# Shaping a minibinder against a Thoeris anti-defense 2-like protein

The starting design is a 64-residue, three-helix minibinder modelled against a bacterial Thoeris anti-defense 2-like domain-containing protein.

Target sequence: MKEYIGVKLIKAEPMNLIDAEEKLQKKIKPGNEPGYLVVYQDGYMSWSPKEQFKEAYRETDGMTFGFAIEAAKQGFKIARAGWNGKGMFVVLMDALKLPAHSSQEPGAKVNDRTAKYIGEDTPLESQPYFAMWTAQGKWQPGWLASQADMLAEDWRIVS

Starting binder: SEEEEEETEEQREMREEMVEELVEMADEAEESGSEEDEQAFIMMLILAIQLFGRRRVLDDLRAQ

Computed backbone of the complex, before any changes:
Amino acid sequence: MKEYIGVKLIKAEPMNLIDAEEKLQKKIKPGNEPGYLVVYQDGYMSWSPKEQFKEAYRETDGMTFGFAIEAAKQGFKIARAGWNGKGMFVVLMDALKLPAHSSQEPGAKVNDRTAKYIGEDTPLESQPYFAMWTAQGKWQPGWLASQADMLAEDWRIVS
Amino acid sequence: SEEEEEETEEQREMREEMVEELVEMADEAEESGSEEDEQAFIMMLILAIQLFGRRRVLDDLRAQ
Repeated sequence: MKEYIGVKLIKAEPMNLIDAEEKLQKKIKPGNEPGYLVVYQDGYMSWSPKEQFKEAYRETDGMTFGFAIEAAKQGFKIARAGWNGKGMFVVLMDALKLPAHSSQEPGAKVNDRTAKYIGEDTPLESQPYFAMWTAQGKWQPGWLASQADMLAEDWRIVS
Repeated sequence: SEEEEEETEEQREMREEMVEELVEMADEAEESGSEEDEQAFIMMLILAIQLFGRRRVLDDLRAQ
């Protein structure tokens, strides 16, 4: 069997097994133990043992870097709590390919006015990249995570 | 169009400020002739287009 790792956005509340069995109207296993009622985005509900839940999920206000990157891939803004509320955040921008003004390809391309700035043969192209809204209230394309950022566990989704 | 009237004042101010930055970066790249300055301009332009839409950004630059 192949191994998989996943990231899902869910809602959950603490709930022991017996209470979850009553709410879900089904028997899950014998005994009682602490856990979480898990509600998926489509409304499906399940129950997870406490330690298994903590291994799989973090609150969106205290994520590791890996969870933050996955949230960014889903279109969320991410930030460190340690940025002291300066309104800073990072987003993942998709790749762009806009052909040069000289291109003969059908469709949109760099217009004649923009070509004056960048040249007739210069396309607007990028791979995906991170951009930051800085503390100075300006965008910075090409945000680079520091070692501290990558090892931090105070990442959060911001609005 | 009606969609332009629905752009928030904060969004419009941000777009206008970023276009001003782009104009300054274009002037600096032209004056210096450096590839680094040109690449900085290009990356900021790409970001602006993705944030505010190609039409709005390029029309604002055209007016410069």

Helix 2 lays a mostly hydrophobic face across target residues including M93, L96, L124, Y129 and P141. Helix 1 rests against the target's W133, W139 and Y117, while helix 3 reaches its L98, N111 and R113. All structures and outcomes here are computed predictions, with no experiment behind them.

Each variant is made from, and compared with, the best design so far, called the parent.

## The tail and the aromatic contacts

Q: Binder Q64, at the end of the chain, only grazes target R113. What happens to affinity with Q64H?

A: Predicted affinity rises. H64 makes a backbone hydrogen bond with R113, which may steady the tail. This variant becomes the parent.

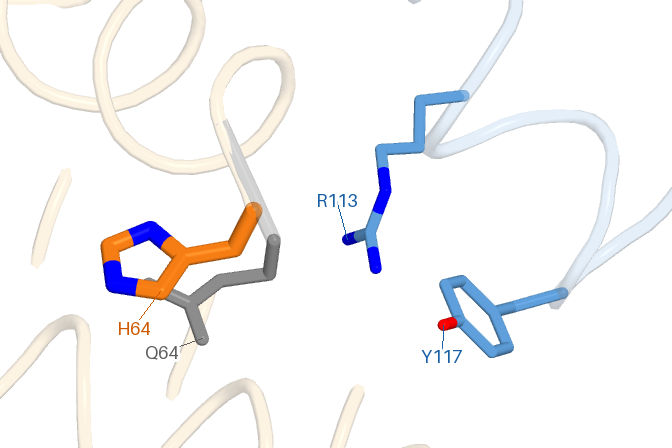
Q64H beside target R113 and Y117, with the old side chain gray, the new one orange and target residues blue. Only one of the repeated predictions is pictured each time, with dashes for its possible hydrogen bonds; the discussion ignores those that don't recur across predictions.

Q: Binder M18, on helix 1, lies against target W139. Is the binder improved by M18I?

A: It appears not; predicted binding worsens sharply. No reliable bound arrangement emerges. Branched isoleucine may fit the tryptophan less well than flexible methionine, in a parent that seems to depend on that contact.

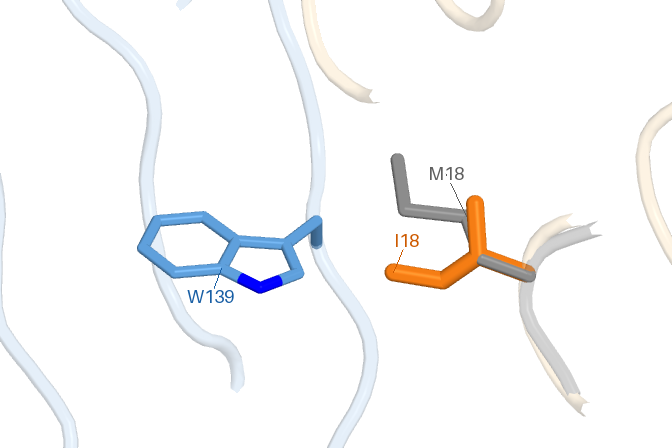
M18I near target W139, with the variant overlaid on the parent's pose.

Q: Binder F41, on helix 2, sits against target Y117 and I118. Is the F41Y version a better binder than the parent?

A: Yes, it is predicted to be far better, and it becomes the parent. Y41 keeps the Y117 contact, rests on target T114 and hydrogen-bonds to both T114 and target N111. The added hydroxyl likely satisfies polar groups that phenylalanine cannot.

Neighbouring contacts shift too. Binder D27 and E30 gain salt bridges to target R113, and binder A26 trades Y117 for R113. Binder I42 leaves target I118, and binder L58 loses a backbone hydrogen bond with N111.

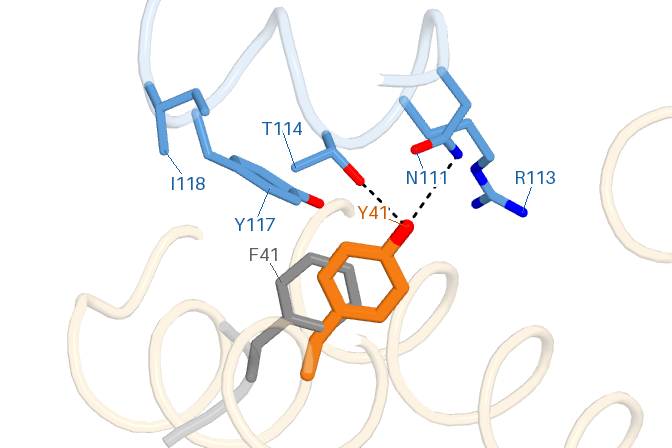
F41Y among target N111, R113, T114, Y117 and I118.

Q: Binder A26, on helix 1, now nestles against target R113. What does A26Q do to affinity?

A: Modelled affinity falls, so alanine stays. Q26 touches and hydrogen-bonds with target R113 and Y117, but binder Y41 loses its bond to target N111. The larger side chain may gain its contacts by disturbing a more valuable one.

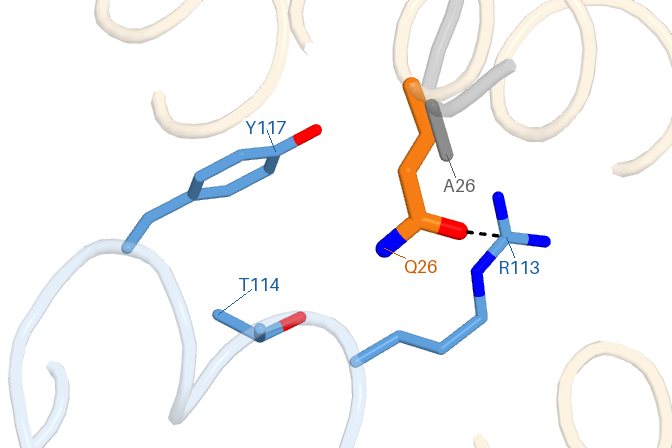
A26Q with target R113, T114 and Y117.

Q: In the parent carrying Q64H+F41Y, binder M18 still leans on target W139. Does M18I improve this binder?

A: It appears not; predicted binding is about the same, and methionine stays. I18 has no stable target contact. Perhaps the network around binder Y41 now makes that loss affordable, which would explain why the same change costs so much more in the earlier parent.

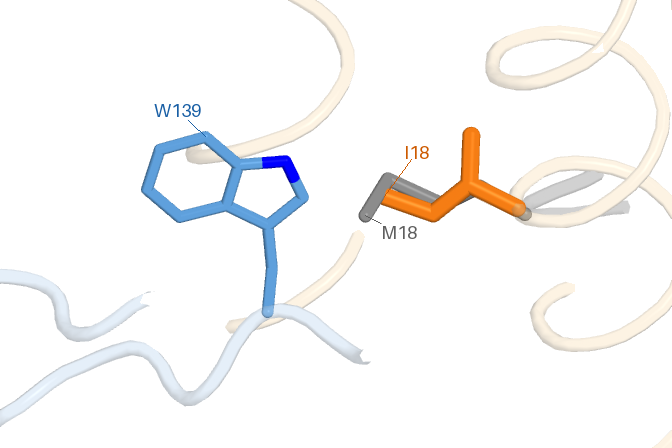
M18I beside target W139.

Q: Binder E38, on helix 2, contacts target Y117. Does the E38A version bind better than the parent?

A: Yes, it is the better binder in the prediction, and the change is carried forward. A38 still touches Y117, although binder Y41 no longer does. The contacts do not explain the gain, though alanine may avoid the cost of holding a carboxylate against an aromatic ring.

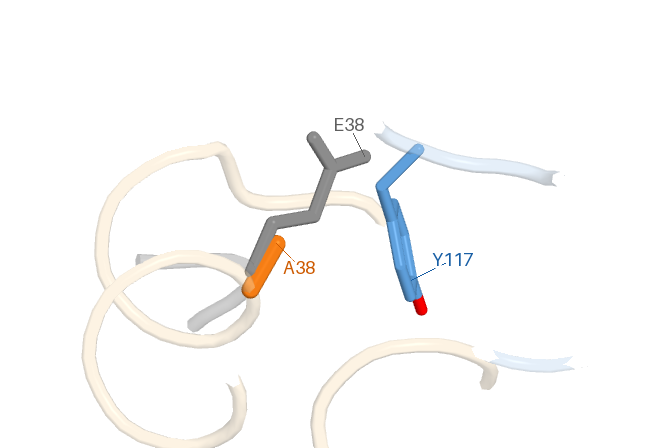
E38A next to target Y117.

## Charged positions on the flanking helices

Q: Binder R55, on helix 3, just brushes target A108. How does affinity respond to R55H?

A: Computed affinity holds roughly steady. H55 settles against target G107 and A108, but these small loop residues seem to offer little to grip. The parent keeps arginine.

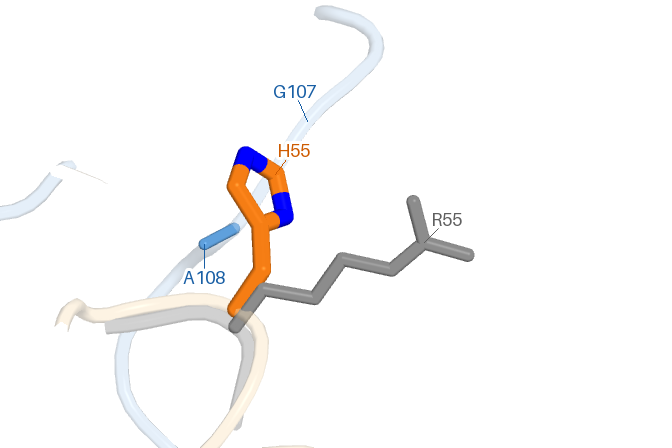
R55H near target G107 and A108.

Q: Binder D27, on helix 1, forms a salt bridge with target R113. Is D27G an improvement?

A: It appears not; predicted binding is far worse, with no convincing placement on the target. Glycine removes the charge that pairs with R113, and its flexibility may also loosen the helix.

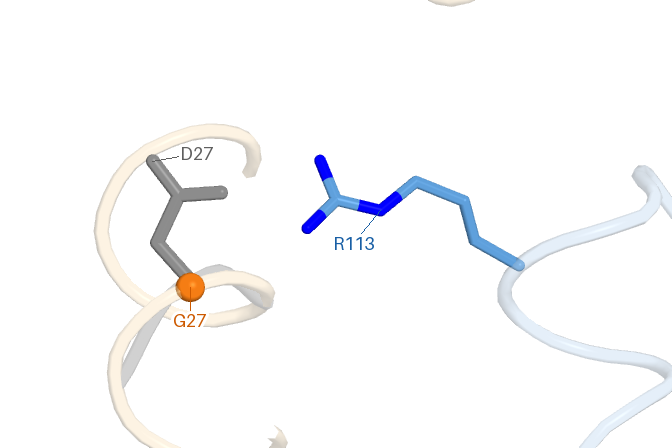
D27G superimposed on the parent's pose, with target R113.

## Helix 2 and the hydrophobic surface

Q: Binder Q50 touches target M93, L96 and Y129, and hydrogen-bonds to Y129 and the backbone of target D94. Is the Q50I version better than the parent?

A: No, it is predicted to be a much poorer binder. I50 retains only the M93 contact. Despite the hydrophobic neighbours, this site seems to need glutamine's reach and its hydrogen-bonding amide.

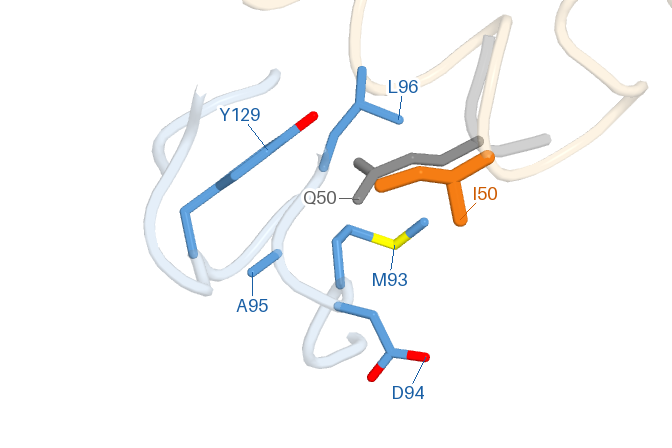
Q50I among target M93, D94, A95, L96 and Y129.

Q: Binder L45, within helix 2, presses on target T114 and L124. What happens to affinity when L45P is introduced?

A: Predicted affinity falls steeply, and no dependable complex is found. Proline lacks the backbone hydrogen that a helix needs, so it probably distorts the main binding helix as well as removing leucine's contacts.

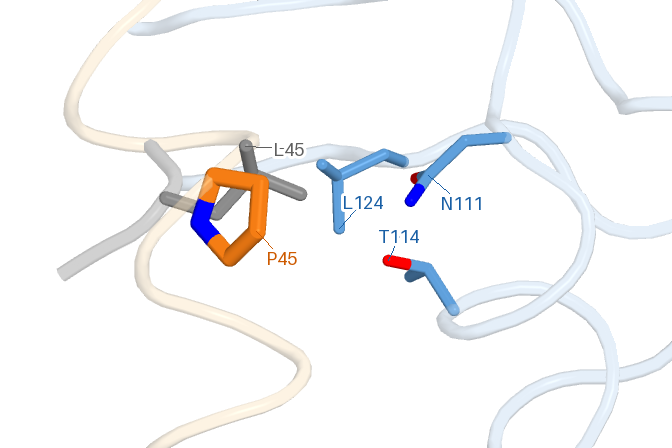
L45P laid onto the parent's pose, near target N111, T114 and L124.

Q: Back on helix 1, binder M18 rests on target W139. Is the binder improved by M18E?

A: It appears not; modelled binding hardly changes, and the parent stands. E18 only skims W139. As with isoleucine, this suggests that the contact matters little in parents carrying Y41.

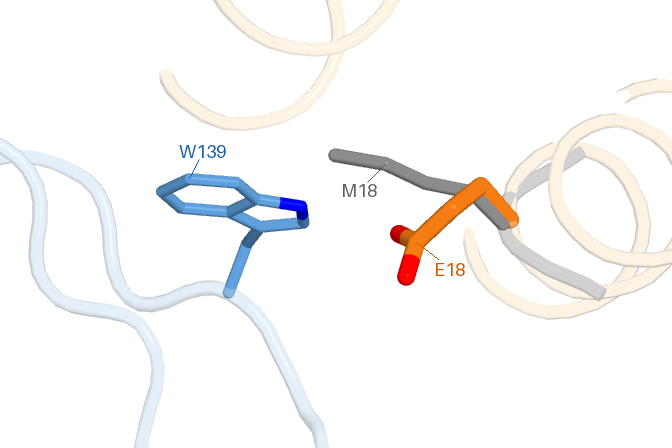
M18E alongside target W139.

## Helix 1 at target R113 and Y117

Q: Binder E30 has a salt bridge to target R113 and a backbone hydrogen bond with target Y117. Does the E30V version outdo the parent?

A: No, it is predicted to bind more poorly. V30 keeps the backbone bond, and binder Y41 regains contact with Y117, but the salt bridge is gone. That lost charge pairing is the likely cost.

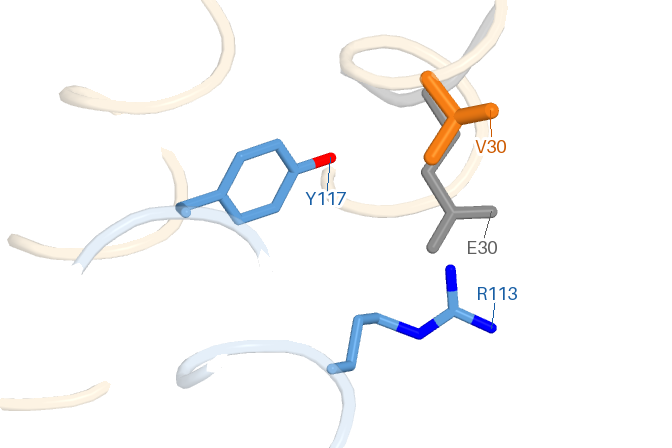
E30V with target R113 and Y117.

Q: E30Q puts an amide in place of the same binder carboxylate that pairs with target R113. What happens to affinity?

A: Expected affinity drops sharply, and the binder cannot be placed with confidence. Both replacements point to a need for negative charge, since similar shape is not enough. The contacts do not explain why glutamine fares worse than valine.

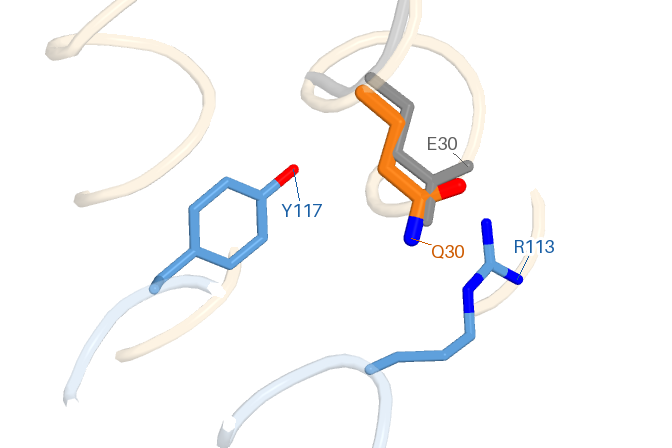
E30Q overlaid on the parent's pose, beside target R113 and Y117.

Q: In this parent, binder A26 makes only light contact with target R113 and Y117. Does A26Y improve the binder?

A: It appears not; predicted binding worsens greatly, leaving no trustworthy bound model. Taken with the glutamine result, this suggests that helix 1 needs a small residue here to sit properly.

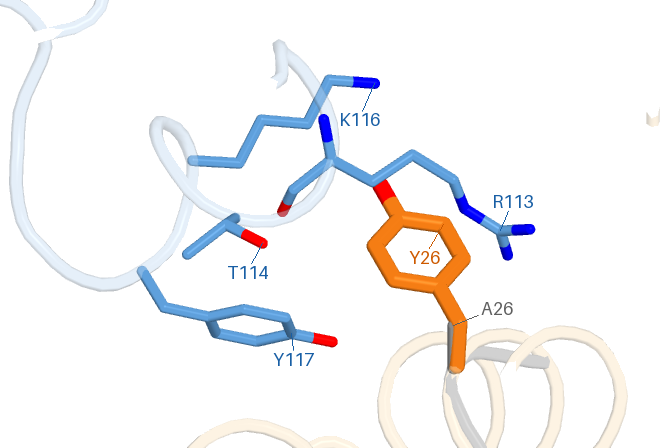
A26Y placed on the parent's pose, with target R113, T114, K116 and Y117.

## Helix 2 near target L96

Q: Binder I49 lies against target L96. Is the I49L version a better binder than the parent?

A: No, it is computed to be far poorer, and its position on the target is uncertain. The two side chains match in size, so the placement of the branch may matter, but the contacts alone do not explain so large a loss.

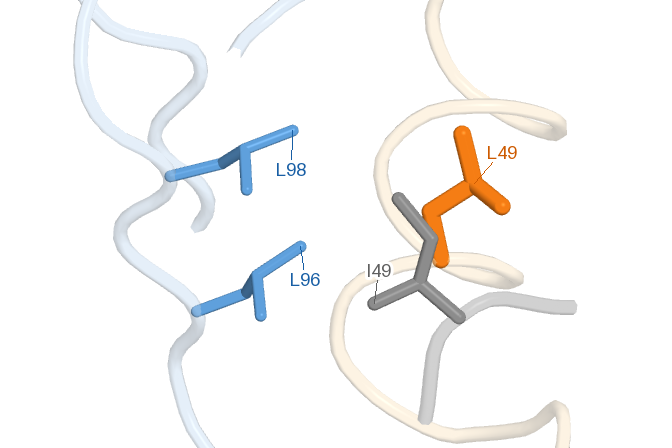
I49L superimposed on the parent's pose, near target L96 and L98.

Q: Binder Q50 hydrogen-bonds to the target's D94 backbone and Y129 while resting on its M93 and L96. What does Q50A do to affinity?

A: Predicted affinity falls. A50 scarcely reaches M93 and Y129, and the hydrogen bonds vanish, again suggesting that the amide matters. The loss is milder than with isoleucine, perhaps because alanine is easier to accommodate.

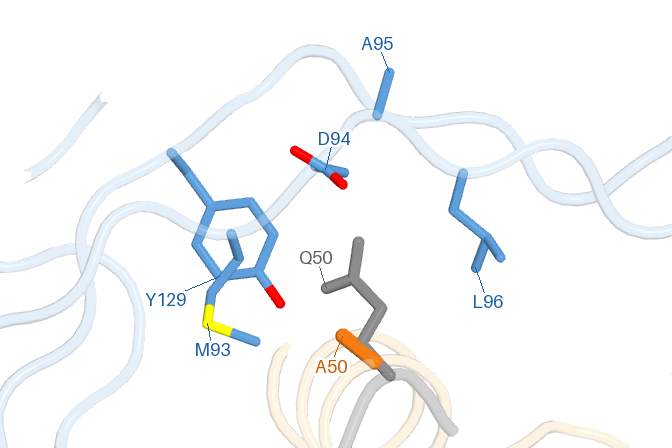
Q50A with target M93, D94, A95, L96 and Y129.

## The whole interface

The best design carries Q64H+F41Y+E38A. It is predicted to bind far better than the starting design, with a confidently modelled interface.

Final binder: SEEEEEETEEQREMREEMVEELVEMADEAEESGSEEDAQAYIMMLILAIQLFGRRRVLDDLRAH

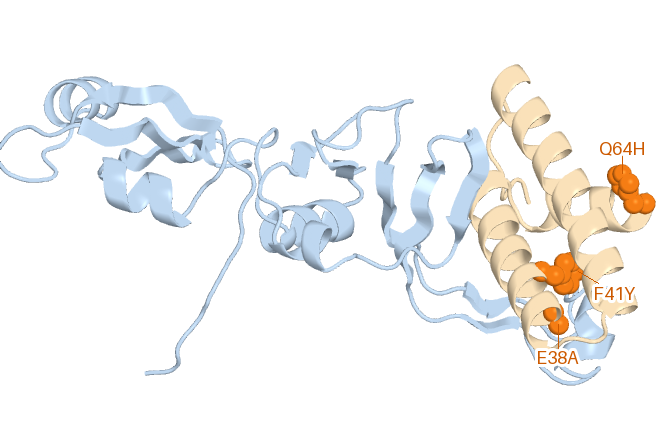
The final complex, with the target pale blue, the binder pale orange and the side chains that differ from the start as orange spheres.

The predictions favor an unbroken helix 2 whose M43, M44, L45, I46, L47 and I49 cover the target's hydrophobic surface, though only positions 45 and 49 of these are probed here. Polar anchors on that helix appear important too: tyrosine at 41 for target N111 and T114, and glutamine at 50 for the target's D94 backbone and Y129.

Around target R113 and Y117, they favor acidic side chains at binder positions 27 and 30, small alanines at 26 and 38, and histidine at 64. Binder position 55 tolerates histidine, and position 18 accepts isoleucine or glutamate in parents carrying Y41.

They argue against adding bulk at binder position 26, removing the charge at 27 or 30, putting proline at 45, exchanging isoleucine for leucine at 49, or giving up the amide at 50.